Interviewer: The most distinctive residue at this site is a tryptophan on a target helix, and the binder, a nanobody, leans on it. The target is a response regulator from Gammaproteobacteria. Numbering is sequential along each chain.

Target sequence: MSKLLFIDDDAFILRAYQRMLRGTAYQGFYLQQPEQLWQQAYLDSVQIALVDQQMPRISGTELLLQLQHDYPAIQRVLISGDLQLALSQQATVLTLHASLTKPCSKVALLDCLQRLSGGLIANT

Starting nanobody: QVQLVESGGGLVRTGGSLRLSCAASGSVSSRSRFKWYRQAPGLQREWIATIIDDDFTSYASSVEGRFTGSRENEETVYLYLNNLEPEDTAVYYCEVFLFPTAEGYWGQGTQVTVSS

Co-folded model of the target and the binder:
Amino acid sequence: MSKLLFIDDDAFILRAYQRMLRGTAYQGFYLQQPEQLWQQAYLDSVQIALVDQQMPRISGTELLLQLQHDYPAIQRVLISGDLQLALSQQATVLTLHASLTKPCSKVALLDCLQRLSGGLIANT
Amino acid sequence: QVQLVESGGGLVRTGGSLRLSCAASGSVSSRSRFKWYRQAPGLQREWIATIIDDDFTSYASSVEGRFTGSRENEETVYLYLNNLEPEDTAVYYCEVFLFPTAEGYWGQGTQVTVSS
Repeated sequence: MSKLLFIDDDAFILRAYQRMLRGTAYQGFYLQQPEQLWQQAYLDSVQIALVDQQMPRISGTELLLQLQHDYPAIQRVLISGDLQLALSQQATVLTLHASLTKPCSKVALLDCLQRLSGGLIANT
Repeated sequence: QVQLVESGGGLVRTGGSLRLSCAASGSVSSRSRFKWYRQAPGLQREWIATIIDDDFTSYASSVEGRFTGSRENEETVYLYLNNLEPEDTAVYYCEVFLFPTAEGYWGQGTQVTVSS
């Protein structure tokens, strides 16, 4: 079962992702307070992190850069209402595995997740 | 280019307290992230604290409630070690992570030894 981490300061958005995953083979973890990320025991088992760009005190690209450094095996997905702006402002050393535009449909989310999972299988 | 120097380690008795410091030199901004790790002999390095600022901190469960991190300024963080136990004996390392360059730097470590 693939384990996913969603980070967004908006609880309504996190609940929407939770509903989108019902009936799928994915297990979702949902983090509303990004400062609590490093306390989470599930970080050792998460395979894909999906992180919102606009959050208080830390941007999604800044948090994903920290994840790239600390947990490089976790695949990194940026979610933004303005992807062009977010991508133009990210550090050049940040490597994203995918990006999604808000609002994110269930179809777009599941297609992204399938591509990232298929890419891992194909590389073995 | 950044150099880190940890200090404040030493020998204390069970139940004692220490204050560790990590001082960075060079171009460090308020957006830099500091982490504390420790490594006991024969064990892997263990993450114990993340400090971005005084309101953005997190701790490993093994030290939460006993250890407190703070940031004095852009270049300096502290780790207050309280109610120390022999299991806390380790070399304590500081790491800084810089934005936007994504460069990480480690200090040399400072020894903490807790006697029974």

Interviewer: What surrounds that tryptophan, W38?

Designer: Beside it on the target are P34, E35 and Q39, then R57 and I58 in a loop, and a second helical stretch with E62, L65, Q66, H69 and D70. So the surface mixes greasy patches with charges of both signs. In the starting model, binder W47 and T50 cover W38, F56 lies over P34, E35, R57 and I58, and F97 and F99 cover the second stretch. Nothing here is measured in a laboratory: the structures and the binding effects are all computational predictions. Each mutant is compared with the parent sequence, meaning the best design so far.

Interviewer: Take D53->S, in CDR2. In which direction does it push binding?

Designer: D53 forms a salt bridge with the target's R57. The predicted direction is upward, so S53 is carried forward. The serine has no steady target contact, so the contacts don't explain the gain. One inference is that D53, D54 and D55 repel one another, and that removing one acid relieves the loop.

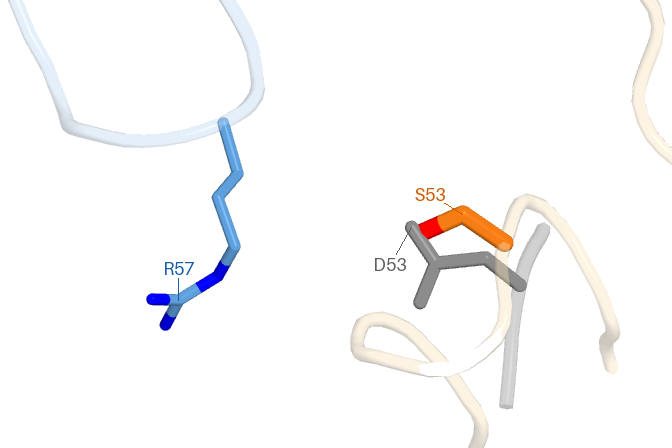
Close-up of D53->S, with the old side chain in gray, the new one in orange and the target's R57 in blue. Dashes in these pictures mark polar contacts in a single prediction; a bond that most other predictions lack is treated as absent in the text.

Interviewer: Next is P100->F, in CDR3. Is it tolerated without loss of affinity?

Designer: P100 sits loosely near the target's L65, A91 and V93. Yes, and predicted affinity even improves, so F100 joins the parent sequence. Yet the phenylalanine only grazes A91, while neighboring A102 shifts its packing from L65 to V93. The contacts give no clear cause; losing proline's rigidity may let the loop settle better.

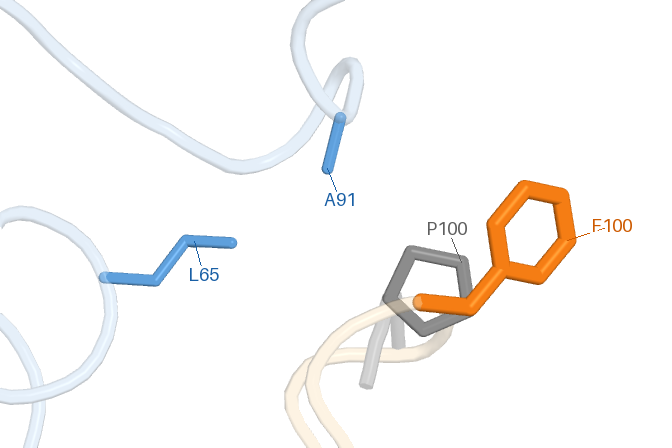
Close-up of P100->F near the target's L65 and A91.

Interviewer: Does the F97->L mutant bind more tightly or more loosely than the parent sequence?

Designer: F97, also in CDR3, packs against L65, Q66 and H69 of the target. Much more loosely, by prediction, so F97 stays. The model doesn't place the mutant reliably, so there are no new contacts to read. Leucine is smaller and lacks the aromatic ring, which probably leaves this patch poorly covered.

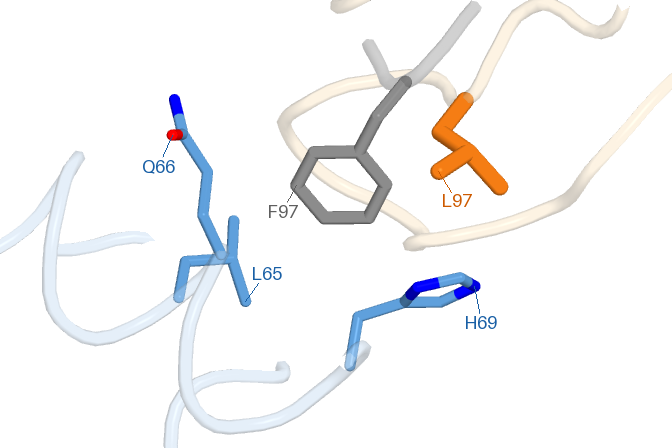
Close-up of F97->L beside the target's L65, Q66 and H69.

Interviewer: Now a double mutant, R33->S/F100->S. What is its expected outcome relative to the parent sequence?

Designer: R33, in CDR1, packs on the target's Q66 and forms a salt bridge with D70; F100 just grazes A91. The pair is likely improved, and both serines are carried forward. S33 now hydrogen-bonds to Q66, and S100 still only grazes A91. The substitutions come together, so neither can claim the gain. The lost salt bridge may be affordable because binder K35 also pairs with D70.

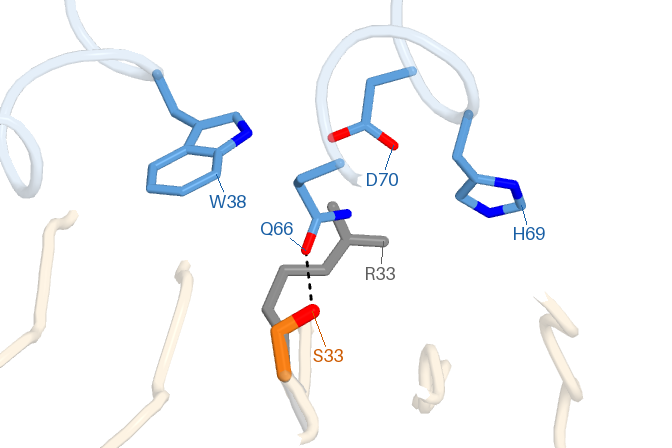
Close-up of R33->S, with the target's W38, Q66, H69 and D70.

Interviewer: Does F99->W, in CDR3, make this a weaker binder?

Designer: In the parent sequence F99 packs on the target's E62. Yes, far weaker by prediction, and F99 is kept. The surprise is that W99 touches more: it packs on W38, I58, E62, L63 and Q66 and hydrogen-bonds to Q66. Meanwhile R31 loses its hydrogen bond to the backbone of R57, and S58 no longer packs on Q39. The larger side chain probably makes room for itself at its neighbors' expense.

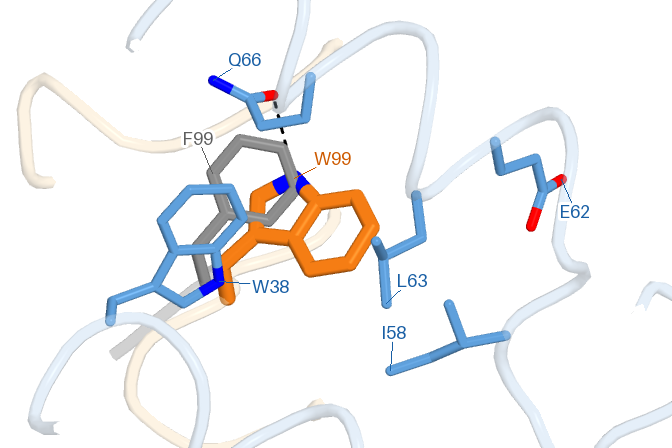
Close-up of F99->W, the old binder laid onto the new pose, with the target's W38, I58, E62, L63 and Q66.

Interviewer: And D55->E, in CDR2? Which way does that move binding?

Designer: D55 comes only marginally close to the target's R57. Nowhere, by prediction; it stays put, and the parent sequence keeps D55. E55 is just as marginal. The negative charge is the same and the side chain only slightly longer, so little change is reasonable.

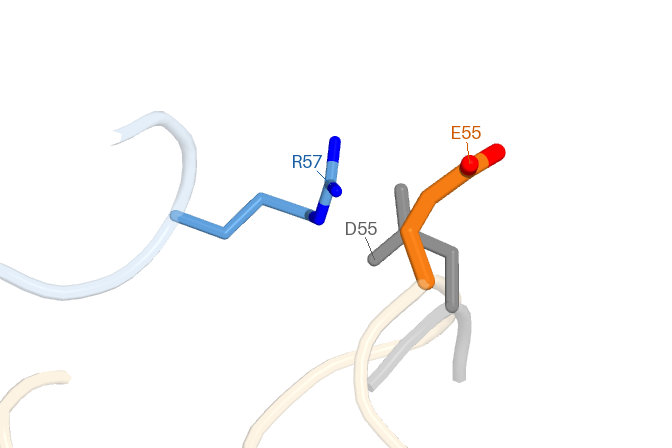
Close-up of D55->E near the target's R57.

Interviewer: Is A102->D, in CDR3, tolerated?

Designer: A102 packs on the target's V93. No, much of the affinity is predicted to be lost, so the alanine remains. D102 packs on both L65 and V93, which again is more contact without benefit. The likely trouble is a charged group pressed against two greasy side chains.

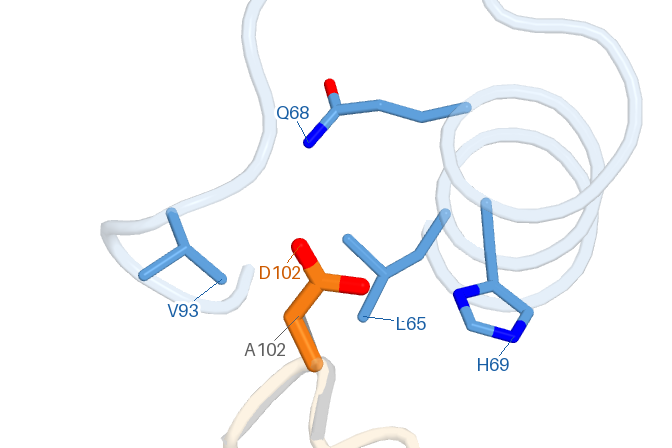
Close-up of A102->D, with the target's L65, Q68, H69 and V93.

Interviewer: S53->D puts the aspartate back in CDR2. Is that mutant a tighter or a looser binder than the parent sequence?

Designer: S53 has no steady contact with the target. Looser by a wide margin, according to the prediction, so S53 stays. The salt bridge with R57 does return, and F99 also packs on I58, but neither rescues the design. This agrees with the first substitution seen in reverse: the bridge seems worth less than the cost of a third neighboring acid, though that cost is inferred and not visible in the contacts.

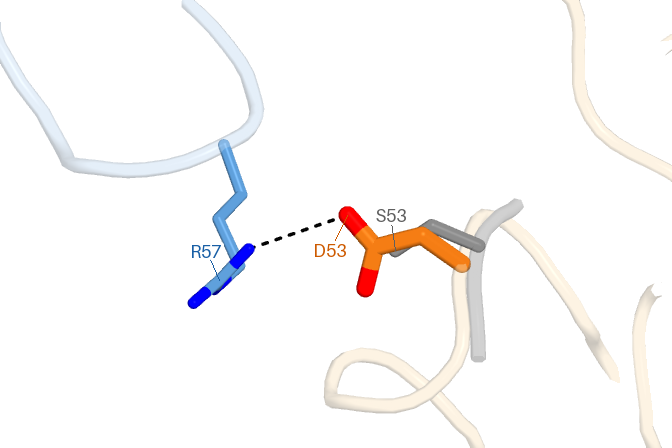
Close-up of S53->D beside the target's R57.

Interviewer: What is the expected outcome of F56->L, in CDR2?

Designer: F56 is a hub, packing on P34, E35, W38, R57 and I58 of the target. Likely impaired, and severely, so F56 is retained. L56 keeps E35, R57 and I58 but loses P34 and W38. D55 gains a salt bridge with R57, while the backbone hydrogen bond from Y59 to Q39 disappears. Leucine is probably too small, and without a ring, to span the whole patch.

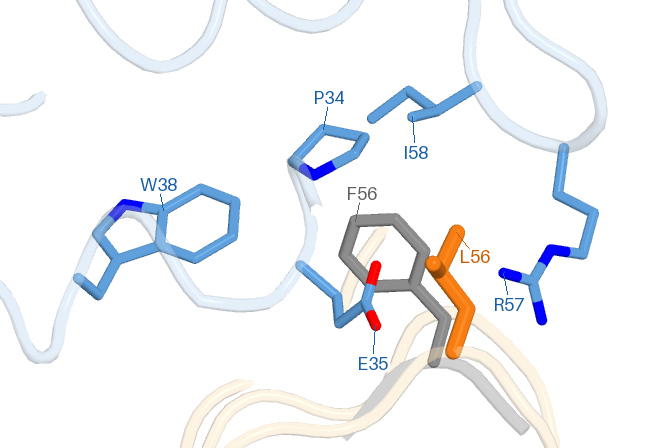
Close-up of F56->L, with the target's P34, E35, W38, R57 and I58.

Interviewer: Does R31->H, in CDR1, weaken the binder?

Designer: R31 does two jobs: it makes a salt bridge with the target's E62 and a hydrogen bond to the backbone of R57. Yes, the mutant is predicted to be weaker, and R31 stays. H31 keeps only a hydrogen bond to E62. Histidine is shorter and mostly uncharged near neutral pH, so it likely answers the acid less well.

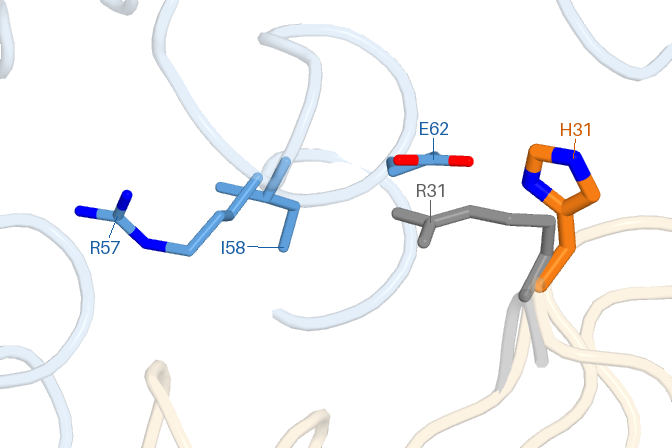
Close-up of R31->H, with the target's R57, I58 and E62.

Interviewer: Back to the tryptophan, with T50->L in CDR2. Which direction?

Designer: T50 packs on W38. Neither up nor down: predicted binding is about level, and the parent sequence keeps T50. L50 packs on W38 too, but K35 no longer does. The greasier side chain may simply be trading one contact for another.

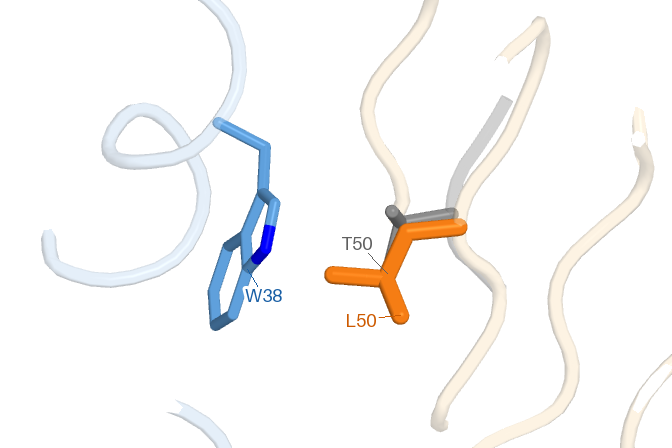
Close-up of T50->L against the target's W38.

Interviewer: Is D54->P, in the same loop, tolerated?

Designer: D54 has no steady target contact. Yes, with predicted affinity essentially unchanged, and D54 is kept. P54 has no steady contact either. With no interaction to lose, a neutral result is unsurprising.

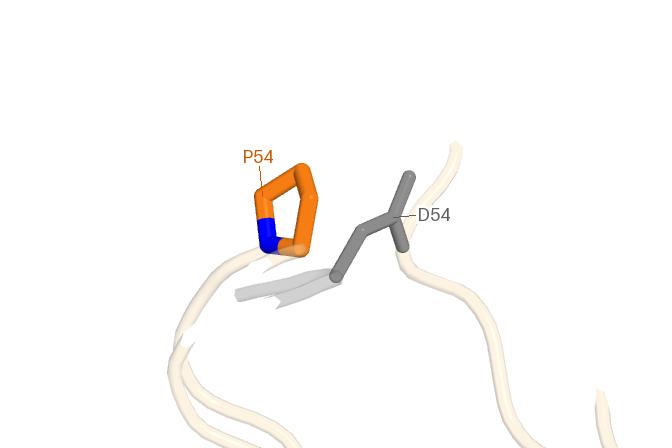
Close-up of D54->P, where no target residue is close enough to be drawn.

Interviewer: Another double: F56->I/F97->K. Tighter or looser than the parent sequence?

Designer: F56 covers P34, E35, W38, R57 and I58, and F97 covers L65, Q66 and H69. Far looser, by prediction, so both phenylalanines stay. Neither new side chain is placed reliably, so no contacts can be compared. The pair can't be separated, but each substitution gives up an aromatic ring, and changing either position to leucine alone is already predicted to be very costly.

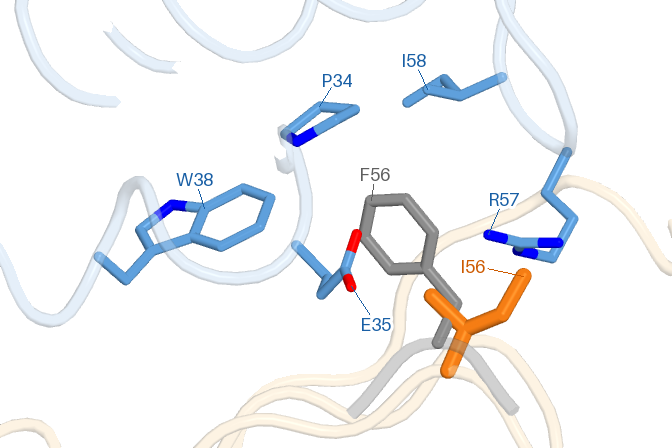
Close-up of F56->I, laid onto the earlier design's pose, with the target's P34, E35, W38, R57 and I58.

Interviewer: How do you expect K35->T/F97->Y to compare?

Designer: K35, in CDR1, packs on W38 and forms a salt bridge with D70; F97 has its usual three partners. Likely impaired, again by a large margin, so the parent sequence is unchanged. Y97 still packs on L65, Q66 and H69 and adds a hydrogen bond to the backbone of L65. E95 now packs on H69 and F99 on L65. T35, however, barely reaches Q66, and contacts from R31, W47 and S58 vanish. Losing the positive charge opposite D70 is a plausible cause, but this mutant alone can't clear the tyrosine.

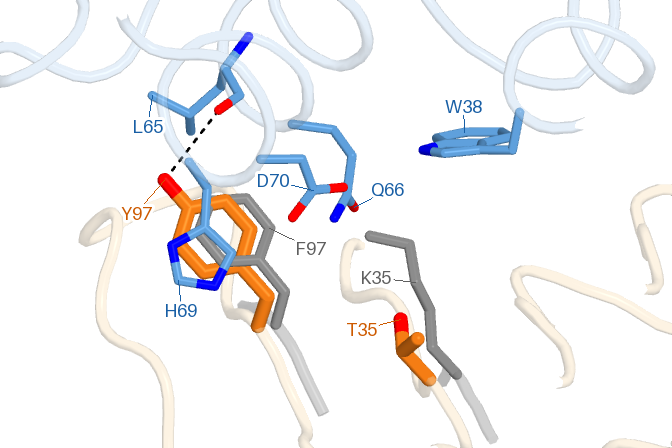
Close-up of K35->T/F97->Y, with the target's W38, L65, Q66, H69 and D70.

Interviewer: Does G104->P, in CDR3, give a weaker binder?

Designer: G104 only brushes the target's H69. Yes, weaker by prediction, and the glycine stays. P104 packs properly on H69, and E95 no longer sits near the like-charged D70, yet W47 loses its packing on Q39. Proline's stiffness may disturb the loop more than the added contact helps.

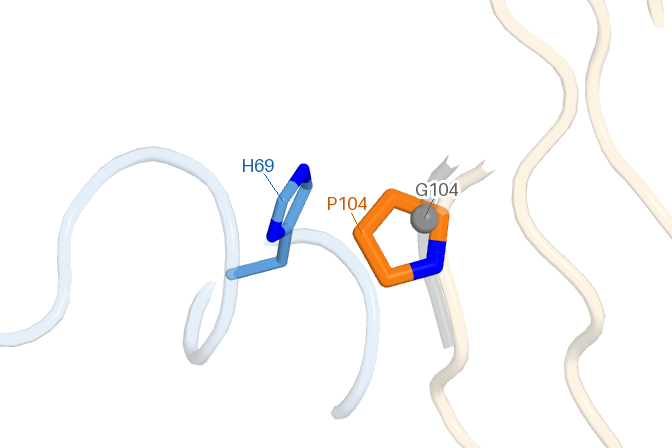
Close-up of G104->P beside the target's H69.

Interviewer: And K35->V by itself? Which way does binding go?

Designer: K35 packs on W38 and pairs with D70. Sharply downward, by prediction, so K35 is kept. The mutant isn't placed reliably, which leaves no new contacts to describe. Valine can still offer a greasy surface but no charge, so the missing partner for D70 is the likely reason.

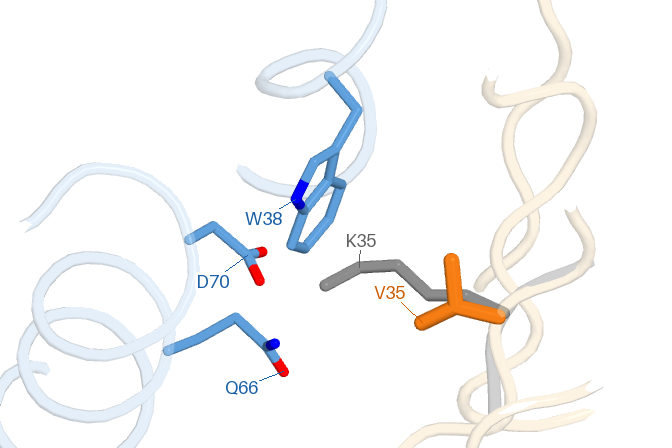
Close-up of K35->V, laid onto the earlier design's pose, with the target's W38, Q66 and D70.

Interviewer: Which sequence stands at the end?

Designer: The one with R33->S, D53->S and P100->S relative to the start. It is predicted to bind far better than the starting design, and its modelled interface is confident. Whether it binds in reality is unknown.

Final design: QVQLVESGGGLVRTGGSLRLSCAASGSVSSRSSFKWYRQAPGLQREWIATIISDDFTSYASSVEGRFTGSRENEETVYLYLNNLEPEDTAVYYCEVFLFSTAEGYWGQGTQVTVSS

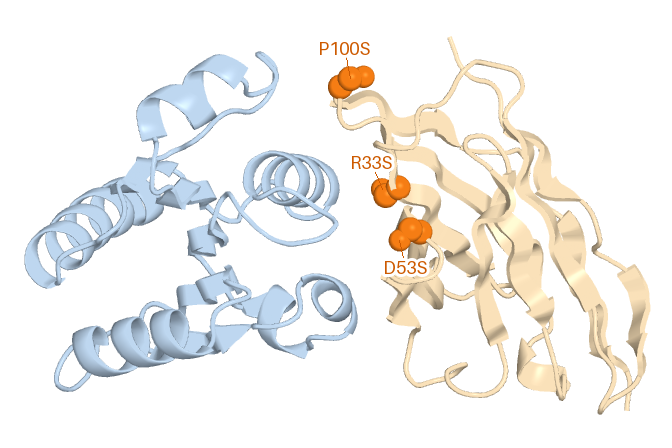
The whole final complex, with the target in pale blue, the binder in pale orange and the side chains that differ from the start as orange spheres.

Interviewer: So what does this target want from a binder?

Designer: The predictions favor large aromatic side chains at two places. F56 spans W38 and its surroundings, and F97 covers L65, Q66 and H69; leucine fails at both. Isoleucine at 56, and lysine or tyrosine at 97, appear only in failing doubles, so their own effects remain open. F99 is also best left as phenylalanine, since tryptophan is predicted to be too much.

Interviewer: And the charges?

Designer: They favor a positive charge at 35, facing D70, and arginine at 31, facing E62. More charge isn't automatically better: aspartate at 53 reaches R57 and still scores poorly both times it is compared with serine. Serine at 33 looks acceptable, but it arrives together with serine at 100, so its share is uncertain. At 100, replacing the original proline helps.

Interviewer: What should a designer avoid?

Designer: An acid at 102, where a small greasy residue suits V93, and proline at 104. Positions 50, 54 and 55 look forgiving for the substitutions tried. Above all, don't judge a mutant by how much it touches: W99, D102 and P104 all gain contacts, and all are predicted to bind worse.